The target is a bacterial multi-ubiquitin domain-containing protein.

Target sequence: MNQVDSQSAAAQQVPPAAKPDKHVVTVTVDGQAKEVARGNHLVSEFKASVGVPADYELDQVVDGEFKPLADDATLHIKGGEVFVSHVRRGGSS

Starting minibinder sequence: NSPAEARRDMLYVRERLRGASPRARRIFRRFIRFASREAGRPVSGRVYRRILDYVQENIRRFPNFGASGVLSEEDIEFIRRVLRND

In silico complex, binder last:
Amino acid sequence: MNQVDSQSAAAQQVPPAAKPDKHVVTVTVDGQAKEVARGNHLVSEFKASVGVPADYELDQVVDGEFKPLADDATLHIKGGEVFVSHVRRGGSS
Amino acid sequence: NSPAEARRDMLYVRERLRGASPRARRIFRRFIRFASREAGRPVSGRVYRRILDYVQENIRRFPNFGASGVLSEEDIEFIRRVLRND
Repeated sequence: MNQVDSQSAAAQQVPPAAKPDKHVVTVTVDGQAKEVARGNHLVSEFKASVGVPADYELDQVVDGEFKPLADDATLHIKGGEVFVSHVRRGGSS
Repeated sequence: NSPAEARRDMLYVRERLRGASPRARRIFRRFIRFASREAGRPVSGRVYRRILDYVQENIRRFPNFGASGVLSEEDIEFIRRVLRND
């Protein structure tokens, strides 16, 4: 494909989009669907990637349980996770 | 449903669950798992809220509510109605 079919396809290895990338999954943040990388995330970086302000606390909601996530913790994303954010006066002020 | 409304509903549920018994939380989780499966996606904070109200009211009125460990036909119909009206 790269040399024969269509060279104008942006010149890089743009494969056909027929196969979904198994490394990108969907989560829900404050009721909004977000596409994120599967695997480990630093919570502070995850918040930025999904539009949660740095000074907001992020909770993961698991089967009706709310689990606060520290900014320096590691979050493992598999797809389908649910999060809610809120203003919190944590111990860092 | 805006992000602010979704947040408000979920945080309300969070506060109510903090005061709930382990039994109430266990029954609530059973309902939420079923609701999520029926919807094919995570359910909204409004659904969380309506289900929590139903579970807590039934625990209050019926001491053996949820004791079988399975959802009754009435519970399933309630969940389906909540999902239809969401």

All structures and binding effects here are computed rather than measured, so they may be mistaken.

## Arg14 to Gln

How would you describe the impact on binding of changing the binder's Arg14 to Gln? Strongly negative, most likely. In the starting design, this arginine reaches from helix 1 to form a salt bridge with target Asp59, lies against target Phe66 and His86, and hydrogen bonds to that histidine. The mutant cannot be placed reliably on the target. Glutamine is shorter and uncharged, so losing the charge pairing is a plausible cause. The starting design remains the parent, on which the next substitution is made.

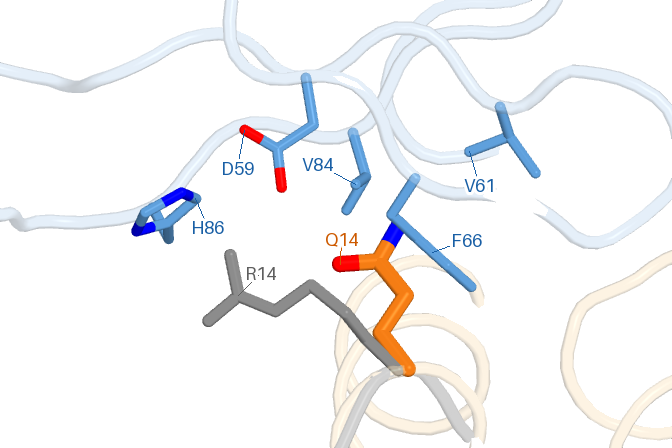
Arg14 to Gln laid onto the parent's pose, with the old side chain gray, the new one orange, and target Asp59, Val61, Phe66, Val84 and His86 blue. Dashes in these pictures mark polar contacts in a single prediction; the text follows the consensus of the predictions, so the two can differ.

## Ser2 to Asn

Does Ser2 to Asn weaken or strengthen the binder's grip? Neither, as the predicted grip is essentially unchanged. Both small polar residues only graze target Gln32 from the binder's opening loop, which suggests that little depends on this side chain. The parent keeps Ser2.

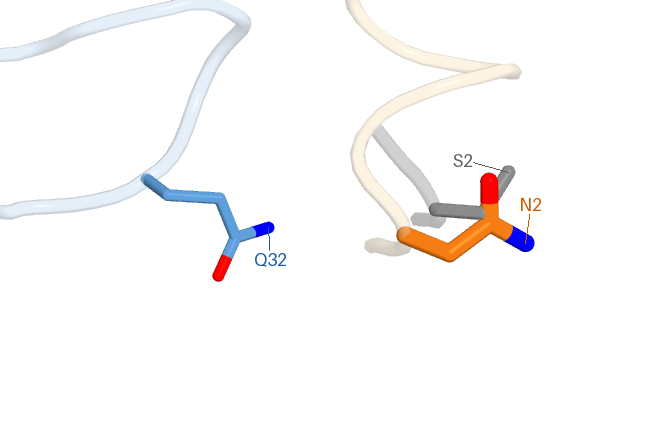
Ser2 to Asn beside target Gln32.

## Met10 to Glu

Does binding survive the binder's Met10 to Glu substitution intact? No, it is predicted to weaken sharply. Methionine on helix 1 rests against target Phe66 and Val84, whereas the mutant has no convincing bound arrangement. Glutamate would bring a negative charge onto this hydrophobic patch, probably shedding water with little in return. Met10 stays.

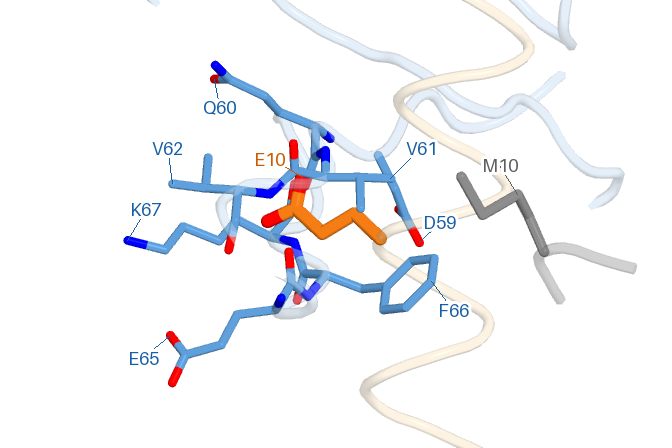
Met10 to Glu overlaid on the parent's pose, with target residues including Asp59, Val61, Glu65 and Phe66.

## Leu11 to Pro

What is the impact of Leu11 to Pro in the binder? Very negative, most likely. Leucine contacts target Val84 and His86, and with proline no dependable complex emerges. Proline lacks the backbone hydrogen that a helix needs, so it may distort helix 1 just where the binder's Met10 and Arg14 meet the target. The parent is unchanged.

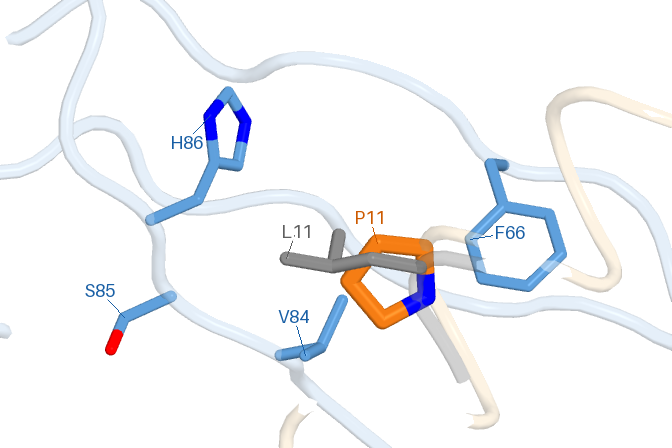
Leu11 to Pro laid onto the parent's pose near target Phe66, Val84, Ser85 and His86.

## Arg14 to Asn

Would Arg14 to Asn loosen or tighten the binder's hold? It is predicted to loosen it greatly, leaving the binder's position uncertain. Asparagine cannot reproduce arginine's salt bridge to target Asp59, and it is probably too short to cover target Phe66 and His86. As with glutamine, a neutral amide seems a poor replacement, and it is discarded.

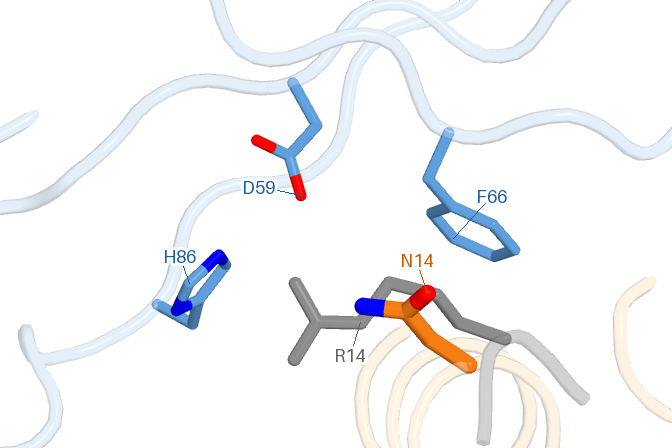
Arg14 to Asn with target Asp59, Phe66 and His86.

## Arg14 to Lys

Does binding come through intact when the binder's Arg14 changes to Lys? Yes, and it is predicted to improve. Lysine preserves the salt bridge to target Asp59, the contact with target Phe66 and the hydrogen bond to target His86. It gives up packing against that histidine but adds a salt bridge to target Glu57.

Lysine carries a compact positive charge at the end of a flexible hydrocarbon chain. The tip may fit between the acidic side chains better than arginine's broad, flat group, while the chain still lies against the aromatic ring. This mutant becomes the parent.

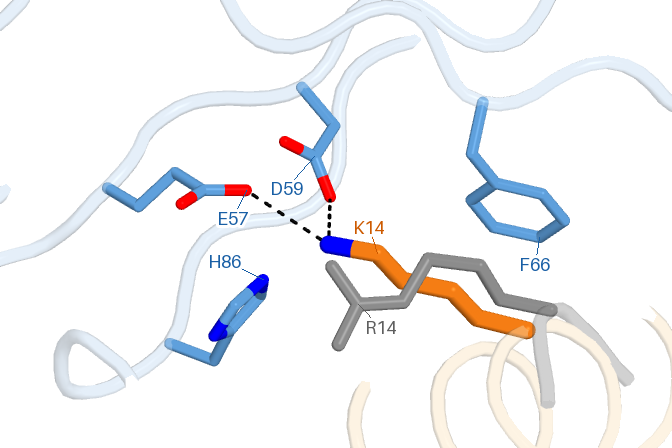
Arg14 to Lys among target Glu57, Asp59, Phe66 and His86.

## Lys14 to Ile

How does changing the binder's Lys14 to Ile affect binding? Very badly, according to the prediction, which finds no trustworthy placement. Isoleucine could in principle suit target Phe66, but it cannot replace lysine's salt bridges to target Glu57 and Asp59 or its hydrogen bond to target His86. Hydrophobic contact alone appears insufficient, and Lys14 stays.

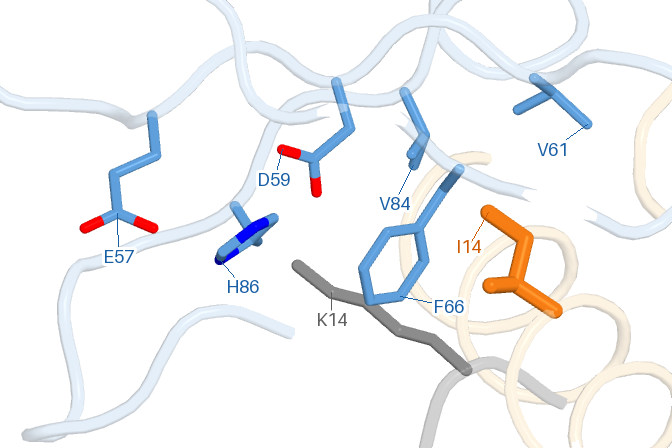
Lys14 to Ile with target Glu57, Asp59, Val61, Phe66, Val84 and His86.

## Arg18 to Glu

Can you tell whether Arg18 to Glu weakens or strengthens the binder's grip? Neither, in the model. This helix 1 arginine sits near the like charge of target Arg89, so reversing it might seem attractive. Yet glutamate finds no lasting partner on the target. Elsewhere, binder Arg7 gains packing against target Asp30, without evident net benefit. The parent retains Arg18.

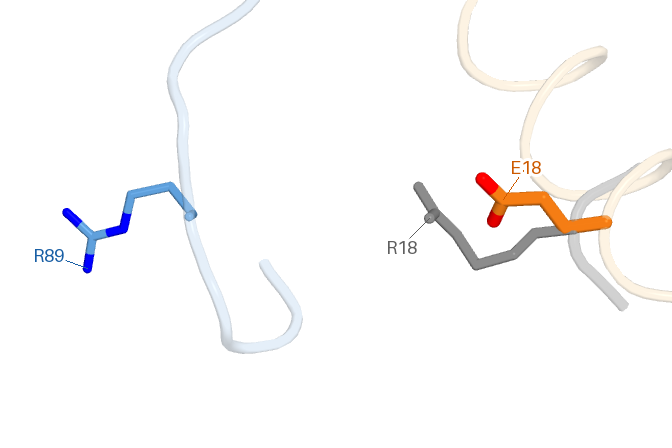
Arg18 to Glu near target Arg89.

## Leu17 to Val

Does binding withstand Leu17 to Val in the binder? Yes, it is expected to stay about the same. Leucine on helix 1 leans on target Phe66, while the shorter valine merely brushes target Gly64. Binder Tyr48 also loses its hydrogen bond to that glycine's backbone. Both lost interactions appear dispensable here, but with no gain the substitution is not carried forward.

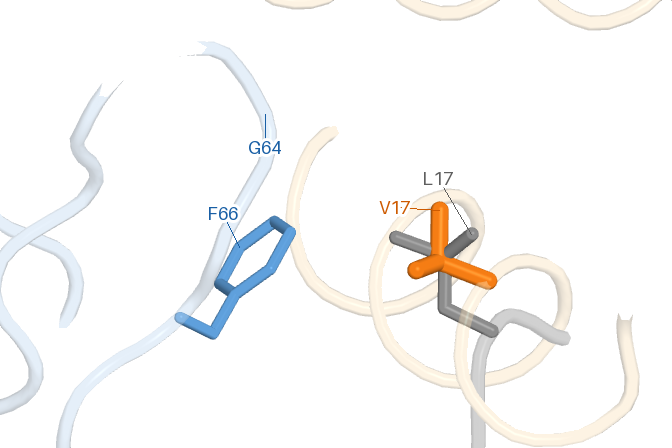
Leu17 to Val with target Gly64 and Phe66.

## Ile32 to Leu

How would you judge the effect of the binder's Ile32 to Leu substitution? Negative, most likely. Isoleucine on helix 2 sits against Asp63 in a target loop, whereas leucine only skims neighbouring Gly64. Binder Tyr48 loses both its hydrogen bond and its packing with that glycine. Since the previous mutant tolerates losing the hydrogen bond, poorer packing around the loop is the likelier explanation. Ile32 stays.

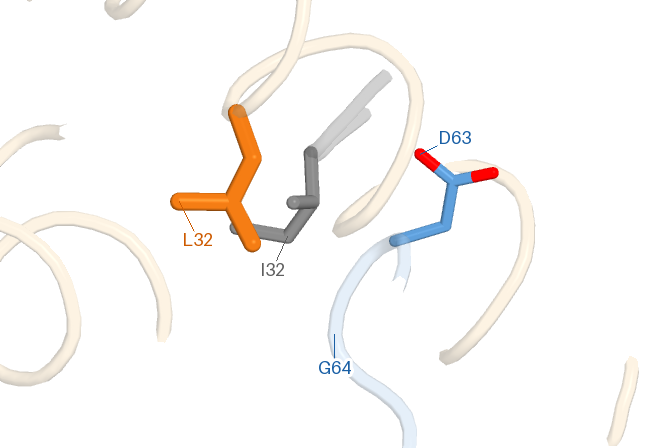
Ile32 to Leu beside target Asp63 and Gly64.

## Leu11 to His

Does Leu11 to His weaken or strengthen the binder's hold? It strengthens it, by prediction. Histidine lies against target His86, as leucine does in the parent, and the contact changes appear elsewhere. Binder Ala6 and Arg7 gain packing against target Asp30, and Arg7 also meets target Tyr56. That arginine gives up contact with target Val84 and a hydrogen bond to the backbone of target Ser85, while binder Tyr48 loses its bond to the backbone of target Gly64.

The flat, polar ring may let helix 1 settle more favorably, although no individual contact can take the credit. His11 joins Lys14 in the new parent.

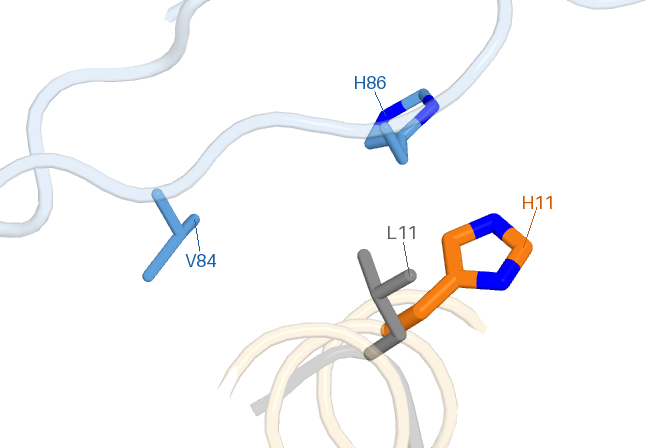
Leu11 to His with target Val84 and His86.

## Lys14 to Ile alongside His11

Does binding survive Lys14 to Ile now that the binder carries His11? No, predicted binding again falls steeply, with no reliable complex. Isoleucine removes the charge that pairs with target Glu57 and Asp59 and the hydrogen bond donor for target His86. The need for that chemistry seems to hold in both parents, so Lys14 remains.

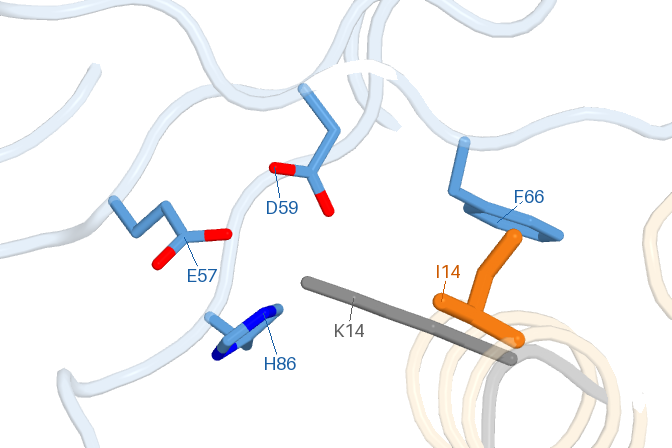
Lys14 to Ile superimposed on the parent's pose, with target Glu57, Asp59, Phe66 and His86.

## Lys14 to Arg

What is the impact of returning the binder's Lys14 to Arg? Strongly negative, most likely. Arginine pairs with target Asp59 and rests against target Phe66 and His86, but the salt bridge to target Glu57 and the hydrogen bond to His86 disappear. Binder His11 also loses contact with target His86. Positive charge alone seems not to be enough, and the bulkier tip may compete with His11 for room. The parent keeps lysine.

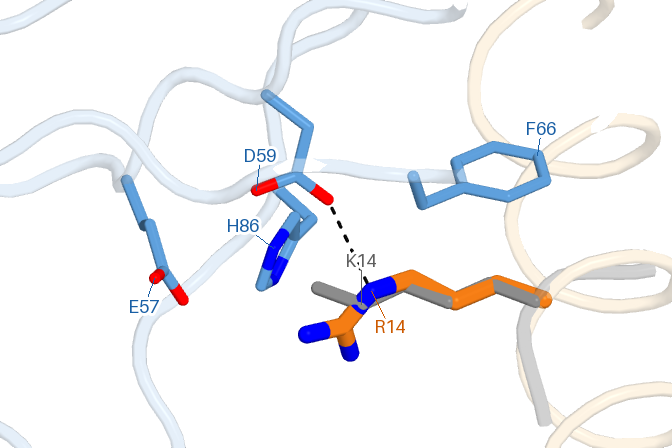
Lys14 to Arg among target Glu57, Asp59, Phe66 and His86.

## Lys14 to Met

Would you expect Lys14 to Met to weaken or strengthen the binder's grip? It weakens it severely in the model, and no credible binding arrangement emerges. Methionine is long and unbranched like lysine, but offers no charge to target Glu57 and Asp59. This similarity in shape points to the ammonium group as the missing feature. Lys14 is retained.

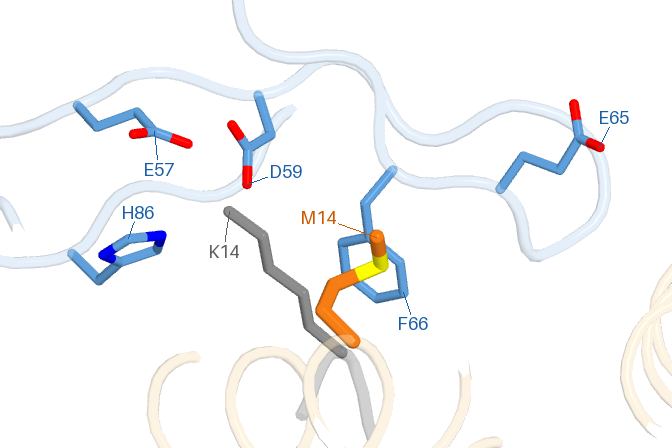
Lys14 to Met laid onto the parent's pose, with target Glu57, Asp59, Glu65, Phe66 and His86.

## Tyr48 to Phe

Is binding intact after the binder's Tyr48 changes to Phe? No, it is predicted to be much weaker. Tyrosine on helix 3 contacts target Val61 and Gly64, while phenylalanine keeps only Val61. Binder Arg7 also loses a hydrogen bond to target Ser85.

The parent already lacks the hydrogen bond from Tyr48 to target Gly64, so breaking it cannot be the reason. The hydroxyl may instead fill space against the loop and help seat the binder. Tyr48 stays.

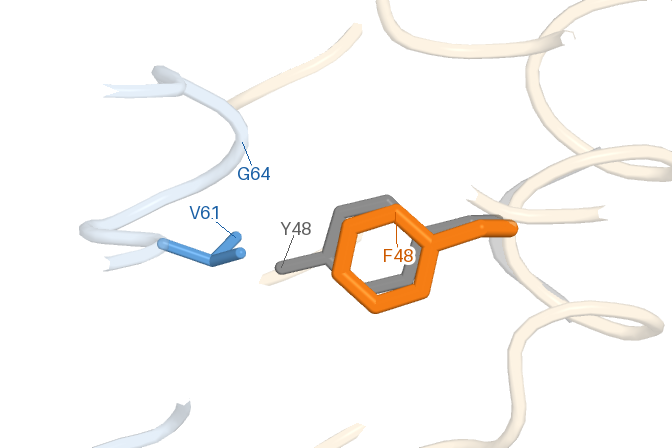
Tyr48 to Phe beside target Val61 and Gly64.

## Leu17 to Tyr

How would you describe the effect of Leu17 to Tyr in the binder? Very negative, most likely. Leucine touches target Phe66, but the tyrosine mutant has no well-defined place on the target. Given that the smaller valine is tolerated in an earlier parent, a large ring with a polar tip may simply not fit here. The parent keeps Leu17.

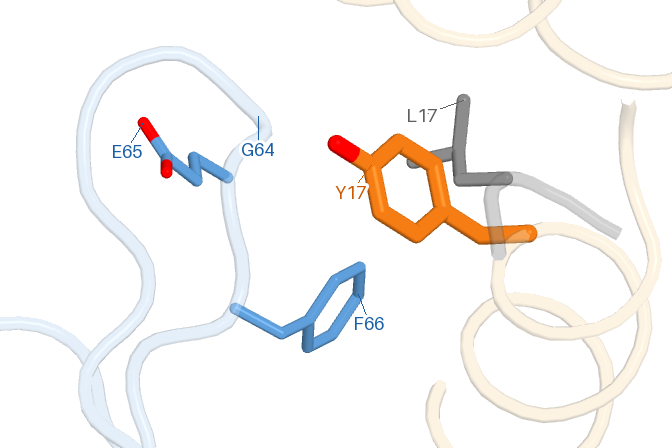
Leu17 to Tyr with target Gly64, Glu65 and Phe66.

## Arg18 to Phe

Does Arg18 to Phe loosen or tighten the binder's hold? It loosens the predicted hold. Phenylalanine removes the positive charge near target Arg89 and makes no persistent contact of its own. Glutamate does the same without penalty in an earlier parent, so the contacts do not explain this loss. Arg18 remains.

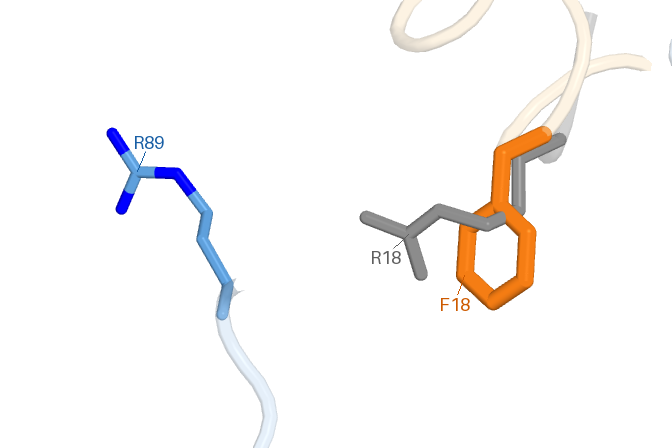
Arg18 to Phe near target Arg89.

## Arg7 to Ser

Does binding survive the binder's Arg7 to Ser substitution intact? No, computed binding drops sharply. From helix 1, arginine forms a salt bridge with target Asp30, hydrogen bonds to target Ser85, and lies against both and target Tyr56. Serine retains only the packing with Asp30.

Binder Asn1, Ala6 and Glu15 also lose their respective interactions with target Gln32, Asp30 and Arg89. New contacts from binder Arg29 and Tyr48 to target Gly64 do not compensate. The long, charged side chain seems to anchor helix 1, and it is kept.

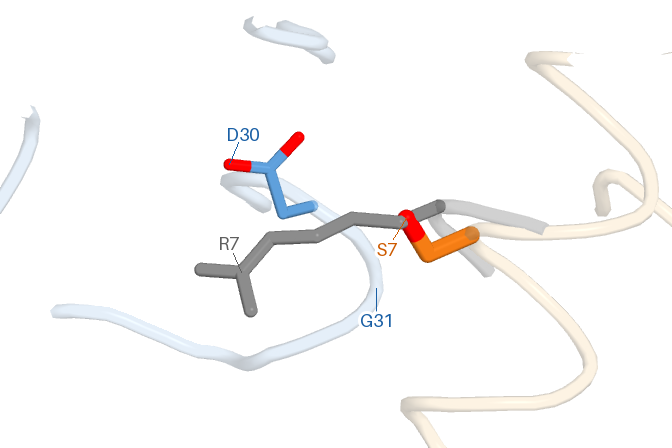
Arg7 to Ser, with the parent laid onto the mutant's pose near target Asp30 and Gly31.

## What this target wants from a binder

The best design combines Arg14 to Lys with Leu11 to His. It is predicted to bind far better than the starting design, and its interface is modelled with confidence.

Final sequence: NSPAEARRDMHYVKERLRGASPRARRIFRRFIRFASREAGRPVSGRVYRRILDYVQENIRRFPNFGASGVLSEEDIEFIRRVLRND

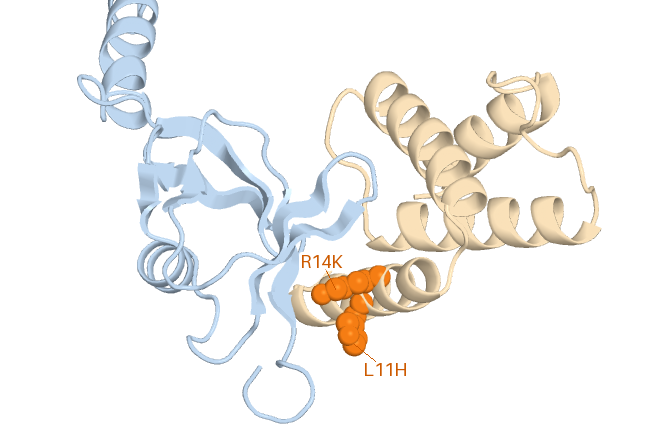
The whole final complex, with the target pale blue, the binder pale orange, and the substituted His11 and Lys14 side chains as orange spheres.

The predictions favor a binder whose first helix places positive charges on either side of a hydrophobic contact. Arg7 pairs with target Asp30, Met10 covers target Val61, Phe66 and Val84, and Lys14 reaches target Glu57 and Asp59. Lysine is preferred over every alternative tried at position 14, including arginine. At position 11, histidine against target His86 is favored over leucine.

The other helices appear to need a close fit around target Val61, Asp63 and Gly64. Binder Ile32 and Tyr48 supply it, and even their near relatives leucine and phenylalanine reduce predicted binding.

The binder has some freedom, with Asn2, Val17 and Glu18 each making little predicted difference in the parent tested. The predictions argue against an uncharged residue at position 14, shortening Arg7 to serine, an acid at position 10, proline within helix 1, and bulky aromatic rings at positions 17 and 18.